Engineer: The target, a bacterial DUF7718 domain-containing protein, presents a strand that mixes greasy and charged side chains. How does a binder satisfy both, along with the polar backbone?

The target sequence is MGRRTEYVIMFDDGVRKRHSHQTEKGCVQYFVVQLEVKVEDVWKVVIRYDCAHGFAHIDTYDLRGNQRKTELDLTFESALSYADWDLNENWEKYTQKFLRGEKL

The starting minibinder, 82 residues long, is EERQHYRIYLVKEYDDDAPEPRLSLIVYRNTGPNRSSSANLVLVARRRVSAEAFEKGMAYYDEFAAAGATAAALEEFLRKMQ

Co-folded model of the target and the binder:
């Protein structure tokens, strides 16, 4: 039996994590977990963990929208758990770097 | 103290056998030193909510966060969801 779970956590005014994943028979089939920051009334992605293209990876962005992609050598289950943990623990640091125009 | 905060989850769950998602409100109290740590979360409430309450919760979530995620902010948030 399949299940899809979605939620949002507001870490601070204008800073949030969006979480979505789908399981089938206890196995993660799909996930996206991302940190977003509101800039000039537009939500911008700072860092995204997802499994597009069949493997786990991290996309990081700067204020101009330039992307850097990093592959994760992890199962989808481990990558999902790591992503949730990473953003829960580090959102403030990532937000500050992003807003200063620094690389993550 | 000023660093004790609440974390709210407004959760949608879609099961293959259900025509509509299950909508839930989960509230944790963060007893740790910072707002990010999940190691110090204590469950305060978990309940199903109507679609109307869920949409109100999503609409007021920014205000809750902007008010500092305090106990007072939580009381106001829950009142507005009613």
């Amino acid at each position: 039996m399949g299940r899809r779970t979605e939620y949002v956590i507001m870490f601070d005014d204008g800073v949030r994590k969006r979480h979505s994943h789908q399981t089938e028979k206890g196995c993660v089939q799909y996930f996206v977990v991302q940190l977003e920051v509101k800039v000039e009334d537009v939500w911008k992605v700072v860092i995204r963990y997802d499994c597009a293209h069949g493997f786990a990876h991290i996309d990081t962005y700067d204020l101009r929208g330039n992307q850097r992609k990093t592959e994760l050598d992890l199962t989808f289950e481990s990558a999902l758990s790591y992503a949730d943990w990473d953003l829960n623990e580090n959102w403030e640091k990532y937000t500050q770097k992003f807003l200063r125009g620094e690389k993550l | 103290e000023e660093r004790q905060h609440y974390r709210i989850y407004l959760v949608k769950e879609y099961d293959d056998d259900a025509p509509e998602p299950r909508l839930s409100l989960i509230v944790y109290r963060n007893t740790g030193p910072n707002r990010s740590s999940s190691a110090n979360l204590v469950l305060v409430a978990r309940r199903r909510v109507s679609a109307e309450a869920f949409e109100k919760g999503m609409a007021y979530y920014d205000e809750f966060a902007a008010a500092g995620a305090t106990a007072a902010a939580l009381e106001e948030f829950l009142r507005k969801m009613q």

Analyst: All structures and outcomes here are computed predictions, untested by experiment. The binder lays its first strand alongside the target's, pairing backbones, while its Arg7, Tyr9 and Val11 cover target Tyr7 and Ile9. A binder loop and helix approach target Asp12.

Engineer: Does Lys12→Asn in the binder enhance binding?

Analyst: No, it reduces predicted binding. Binder Lys12 shares a backbone hydrogen bond with target Glu6, and with Asn no reliable bound arrangement emerges. Asn is less suited to strands, which may disturb the pairing.

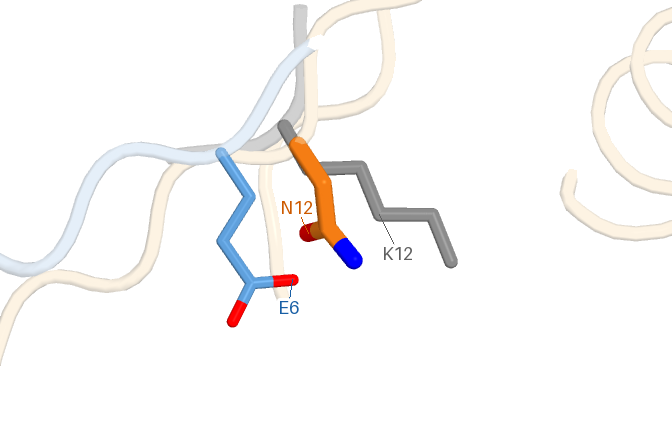
Lys12→Asn near target Glu6, with the old side chain gray, the new one orange and target residues blue. These views use one predicted model apiece and draw its polar contacts as dashes; some don't hold up in repeat predictions, and the text doesn't count them.

Engineer: Is Asp16→Glu an improvement?

Analyst: No, modelled binding is neither better nor worse. Either loop residue hydrogen-bonds to target Gly2. Glu avoids the nearby negative charge of target Glu24, and binder Ser36 gains contact with target Trp91, without evident benefit.

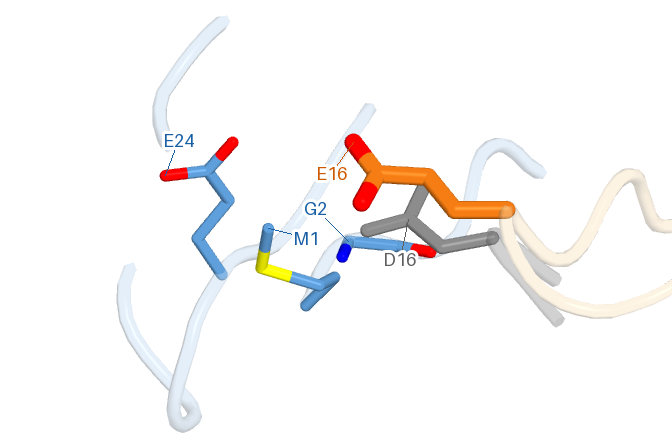
Asp16→Glu with target Met1, Gly2 and Glu24.

Engineer: How would you sort Glu13→Pro: stronger binder, weaker binder or no change?

Analyst: Weaker, as predicted. Binder Glu13 only grazes target Arg3, Arg4 and Thr5, yet with Pro the binder cannot be placed confidently. Proline lacks an amide hydrogen and restricts the backbone, so it probably distorts the pairing strand.

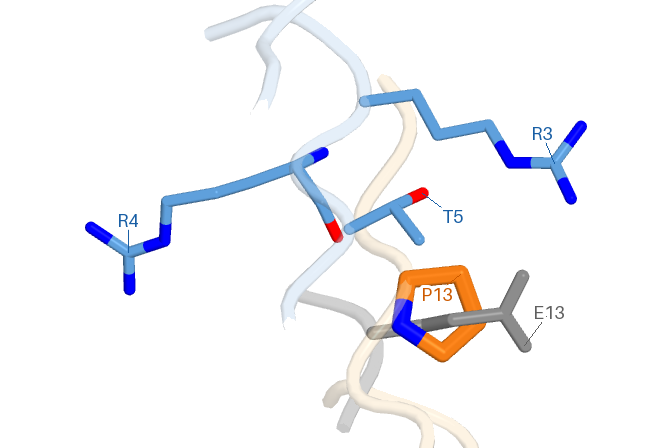
Glu13→Pro with target Arg3, Arg4 and Thr5.

Engineer: Does Tyr14→Gln outperform the best design so far?

Analyst: Yes, it is predicted to bind better, and it carries forward. This strand position keeps its backbone hydrogen bond to target Arg4 but stops packing against that residue. A smaller polar side chain may fit more easily, though the contacts alone do not explain the gain.

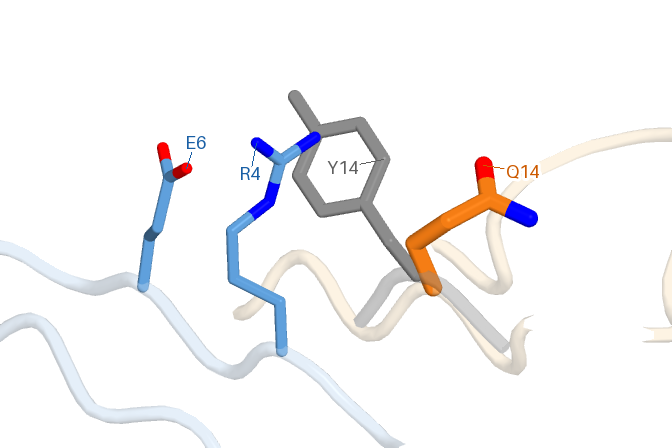
Tyr14→Gln with target Arg4 and Glu6.

Engineer: Does Asp16→Ser make the association less stable?

Analyst: No, computed stability is about the same, so Asp stays. Ser preserves the hydrogen bonds to target Gly2 and removes the charge near target Glu24. Together with the Glu variant, this suggests that the repulsion costs little.

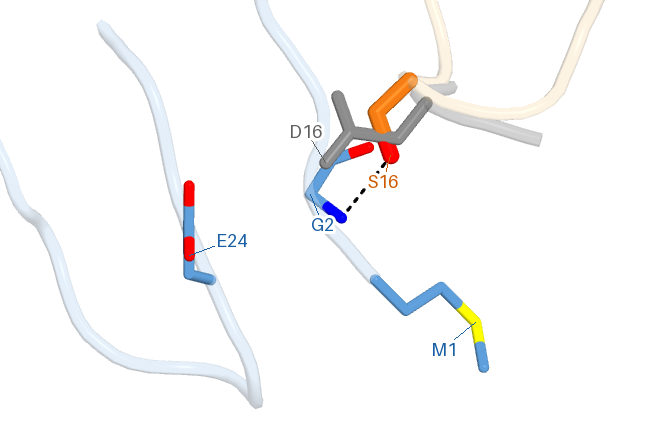
Asp16→Ser with target Met1, Gly2 and Glu24.

Engineer: Does Tyr9→Arg enhance binding?

Analyst: No, predicted binding is essentially unaltered. From the binder's first strand, Tyr9 rests against target Tyr7 and Ile9, whereas Arg retains only the Tyr7 contact. Its long chain and flat guanidinium may substitute adequately for the ring.

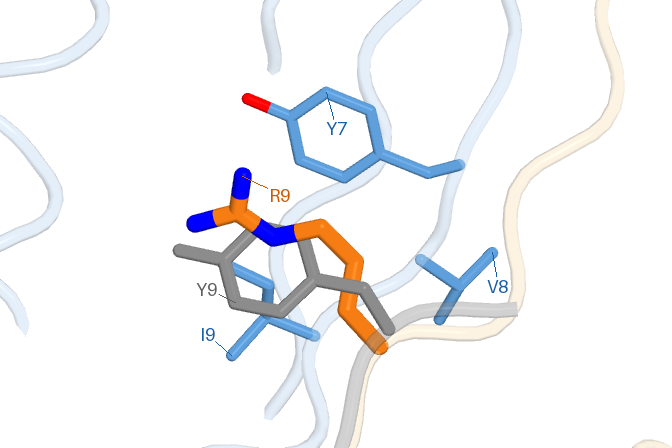
Tyr9→Arg with target Tyr7, Val8 and Ile9.

Engineer: Does Gln14→His represent an improvement?

Analyst: No, expected binding is neither better nor worse. The backbone bond to target Arg4 persists, and binder Asp16 is no longer close to target Glu24. A modest polar ring seems acceptable, but Gln stays.

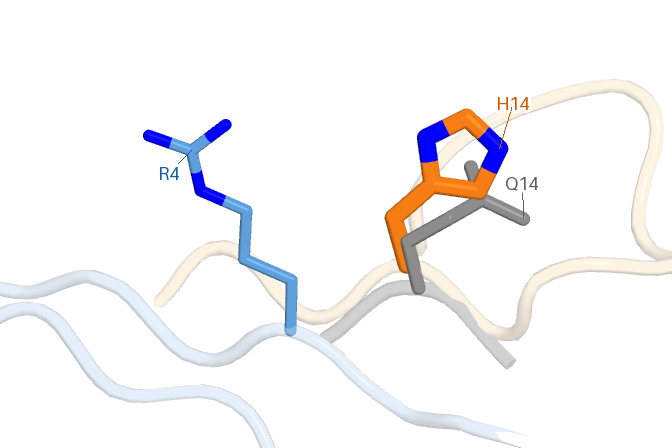
Gln14→His beside target Arg4.

Engineer: Where does Ser36→Asn fall: stronger, weaker or no change?

Analyst: No change in predicted binding. In the best design so far, the binder's loop residue Ser36 leans on target Trp91. Asn also touches target Phe11 and Asn88, hydrogen-bonding to the latter's backbone. Those additions may only repay the cost of taking an amide out of water.

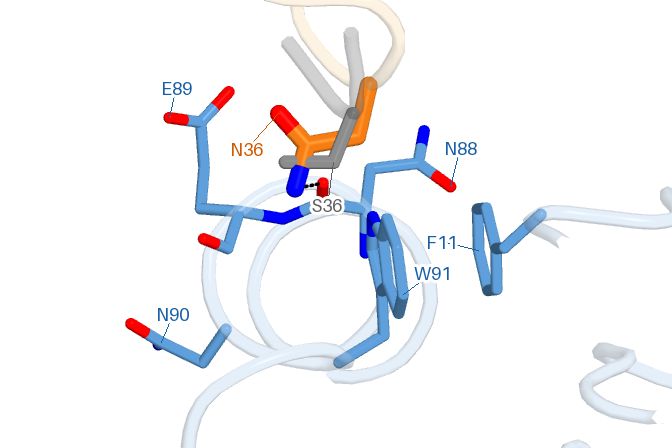
Ser36→Asn with target Phe11, Asn88, Glu89, Asn90 and Trp91.

Engineer: Does Lys56→Arg outperform the best design so far?

Analyst: No, they are predicted to perform alike. Neither residue at this helix position makes a lasting target contact. Binder Asp16 again loses its proximity to target Glu24, to no apparent effect.

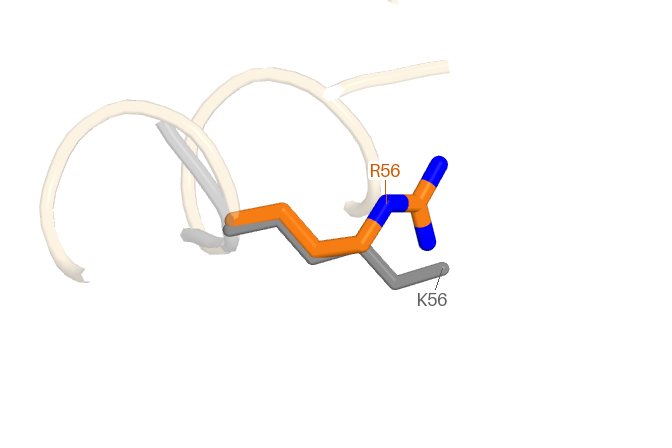
Lys56→Arg, with no target residue near enough to draw.

Engineer: Does Ala65→Glu destabilize the association?

Analyst: Yes, the modelled association becomes far less stable. Ala65 on the binder's helix sits against target Asp12, and Glu leaves no dependable docked structure. A larger, negative side chain probably crowds or repels that acidic surface, but this round cannot separate size from charge.

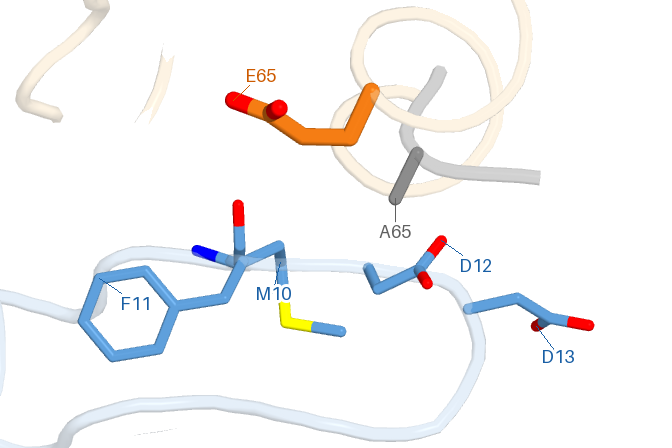
Ala65→Glu with target Met10, Phe11, Asp12 and Asp13.

Engineer: Does Ser36→Lys enhance binding?

Analyst: Yes, it enhances predicted binding and is kept alongside Gln14. Where Ser simply touches target Trp91, Lys adds a backbone hydrogen bond to it and salt bridges to target Asp12 and Glu92. A long, positive side chain plausibly suits these acids. Binder Ser38 also bonds to the backbone of target Asn88, while binder Ala66 eases off target Asp13.

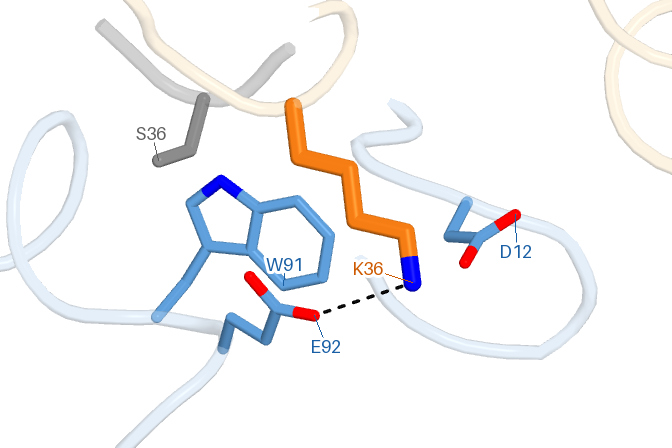
Ser36→Lys with target Asp12, Trp91 and Glu92, the old binder overlaid on the new pose.

Engineer: Is the reversal Gln14→Tyr an improvement in this background?

Analyst: No, it is a large predicted regression. Tyr keeps the backbone bond and adds packing against target Arg4 and Glu6. However, binder Asp17 loses contact with target Met1, and binder Lys36 loses its bridge to target Asp12. Accommodating the ring may shift the wider interface.

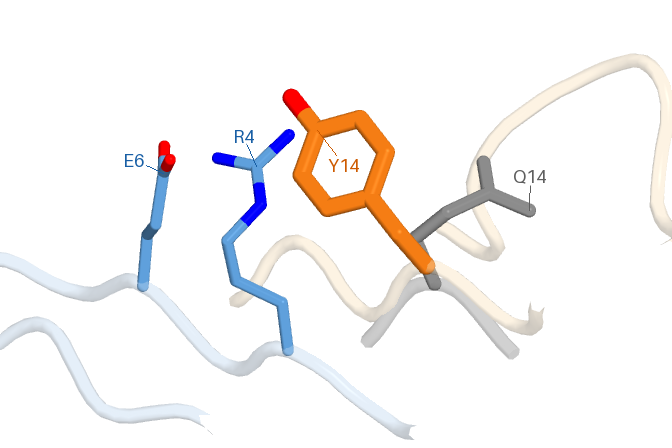
Gln14→Tyr with target Arg4 and Glu6.

Engineer: Which bin takes Lys36→Tyr: stronger, weaker or no change?

Analyst: Much weaker, by prediction. Tyr lies against target Phe11 and Trp91 and bonds to the Phe11 backbone, but forfeits the bridges to target Asp12 and Glu92. New packing of binder Met58 on target Val8, and binder Ala66 on target Asp13, apparently cannot compensate.

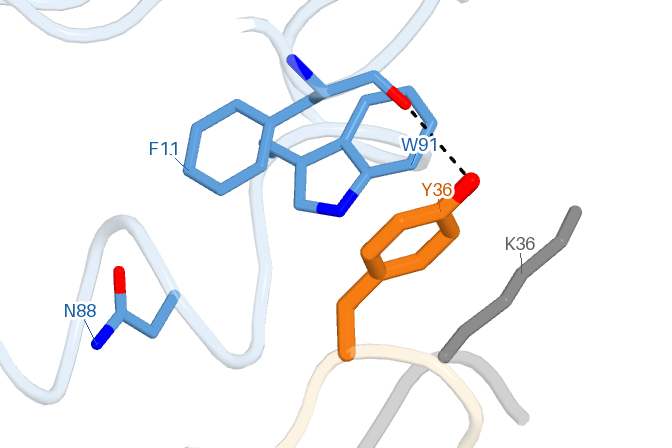
Lys36→Tyr with target Phe11, Asn88 and Trp91, the old binder overlaid on the new pose.

Engineer: Does Ala66→Glu outperform the best design so far?

Analyst: No, it underperforms in computed binding. Ala66 on the binder's helix merely brushes target Asp13, whereas Glu presses against it. Repulsion between the carboxylates is the likely cost.

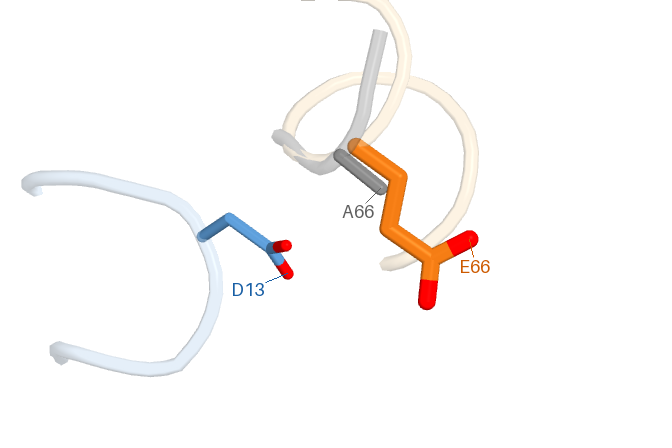
Ala66→Glu beside target Asp13.

Engineer: Does Gln14→Arg make the association less stable?

Analyst: Yes, it is expected to be less stable. The backbone bond to target Arg4 is unchanged, so the contacts offer no explanation. Extra length or positive charge near that arginine could be responsible.

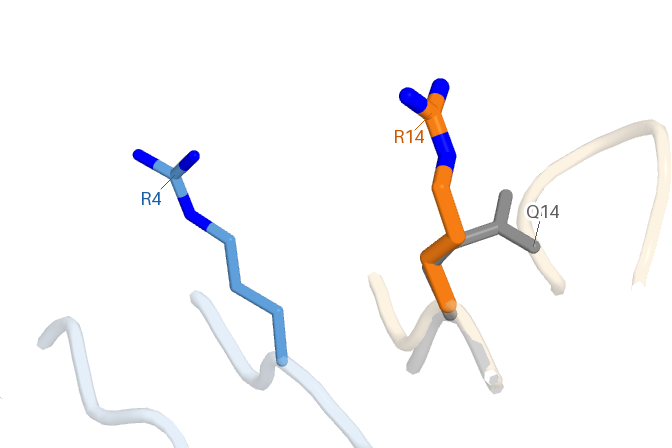
Gln14→Arg beside target Arg4.

Engineer: Does Met58→Glu enhance binding?

Analyst: Yes, it greatly enhances predicted binding, and the mutation is kept. Met58 on the binder's helix scarcely reaches target Val8, while Glu forms a salt bridge with target Arg16, which may settle the binder into a better position. Binder Ile8 gains backbone pairing with target Met10, binder Arg3 bridges to target Asp12, and binder Arg7 bonds to the backbone of target Asn88. In exchange, binder Glu13, Lys36 and Ser38 lose their respective links to target Thr5, Asp12 and Asn88.

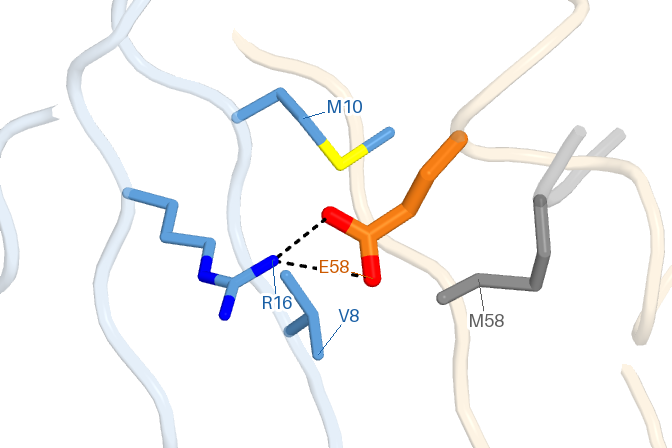
Met58→Glu with target Val8, Met10 and Arg16, the old binder overlaid on the new pose.

Engineer: Is Asp17→Asn an improvement?

Analyst: No, modelled binding is neither better nor worse, so Asp stays. Both loop residues only skim target Met1. Binder Arg35 loses its bridge to target Asp12, suggesting that this pair is dispensable here.

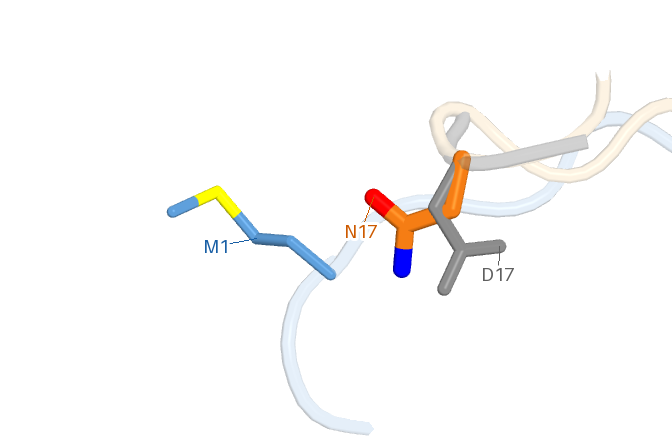
Asp17→Asn beside target Met1.

Engineer: And is Gln14→Asn stronger, weaker or no change?

Analyst: No change is predicted, and Gln remains. The backbone bond to target Arg4 survives the shorter amide, so Gln's exact reach seems unimportant.

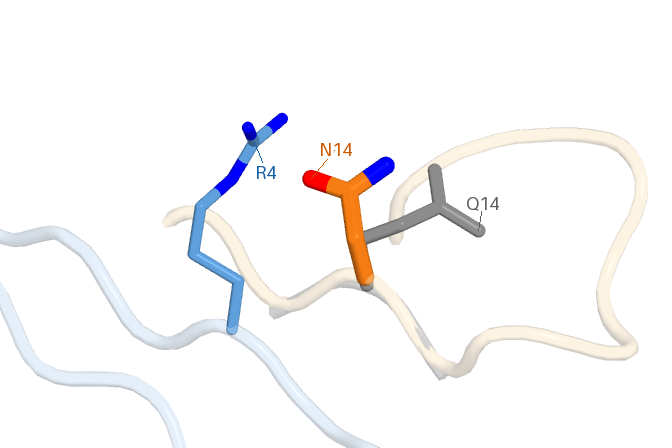
Gln14→Asn beside target Arg4.

Engineer: Which design is best overall?

Analyst: The one carrying Tyr14→Gln/Ser36→Lys/Met58→Glu. It is predicted to bind far better than the start, with a confidently modelled interface.

Its sequence is EERQHYRIYLVKEQDDDAPEPRLSLIVYRNTGPNRKSSANLVLVARRRVSAEAFEKGEAYYDEFAAAGATAAALEEFLRKMQ

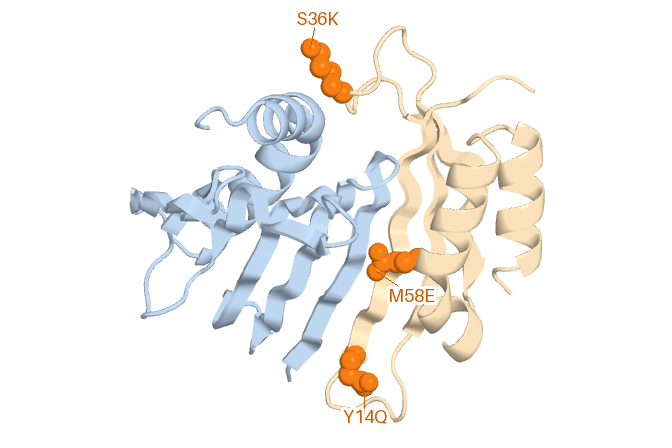
The final complex, with the target pale blue, the binder pale orange and the Tyr14→Gln/Ser36→Lys/Met58→Glu side chains as orange spheres.

Engineer: What does this target want from a binder?

Analyst: The predictions favor an intact pairing strand. Binder Ile8, Leu10, Lys12 and Gln14, followed by loop residue Asp16, make backbone bonds to target Met10, Val8, Glu6, Arg4 and Gly2, respectively. Binder Arg7, Tyr9, Val11 and Tyr61 supply packing surface for target Tyr7, Ile9, Met10 and Phe11. Binder position 14 does best with a modest polar side chain, such as Gln, Asn or His, while position 16 accepts Asp, Glu or Ser.

Around that strand, they favor complementary charges: an acid at binder position 58 facing target Arg16, and a basic loop near target Asp12 and Glu92. Lys is the best residue tried at binder position 36, although in the final design it only rests against target Glu92, and binder Arg35 makes the loop's salt bridges.

In the binder, they argue against Asn12 or Pro13 in the strand, Tyr or Arg at position 14, Tyr in place of Lys36, and Glu at 65 or 66 beside target Asp12 and Asp13. Extra contacts alone do not reliably improve predicted binding, especially when charge pairing is given up for them.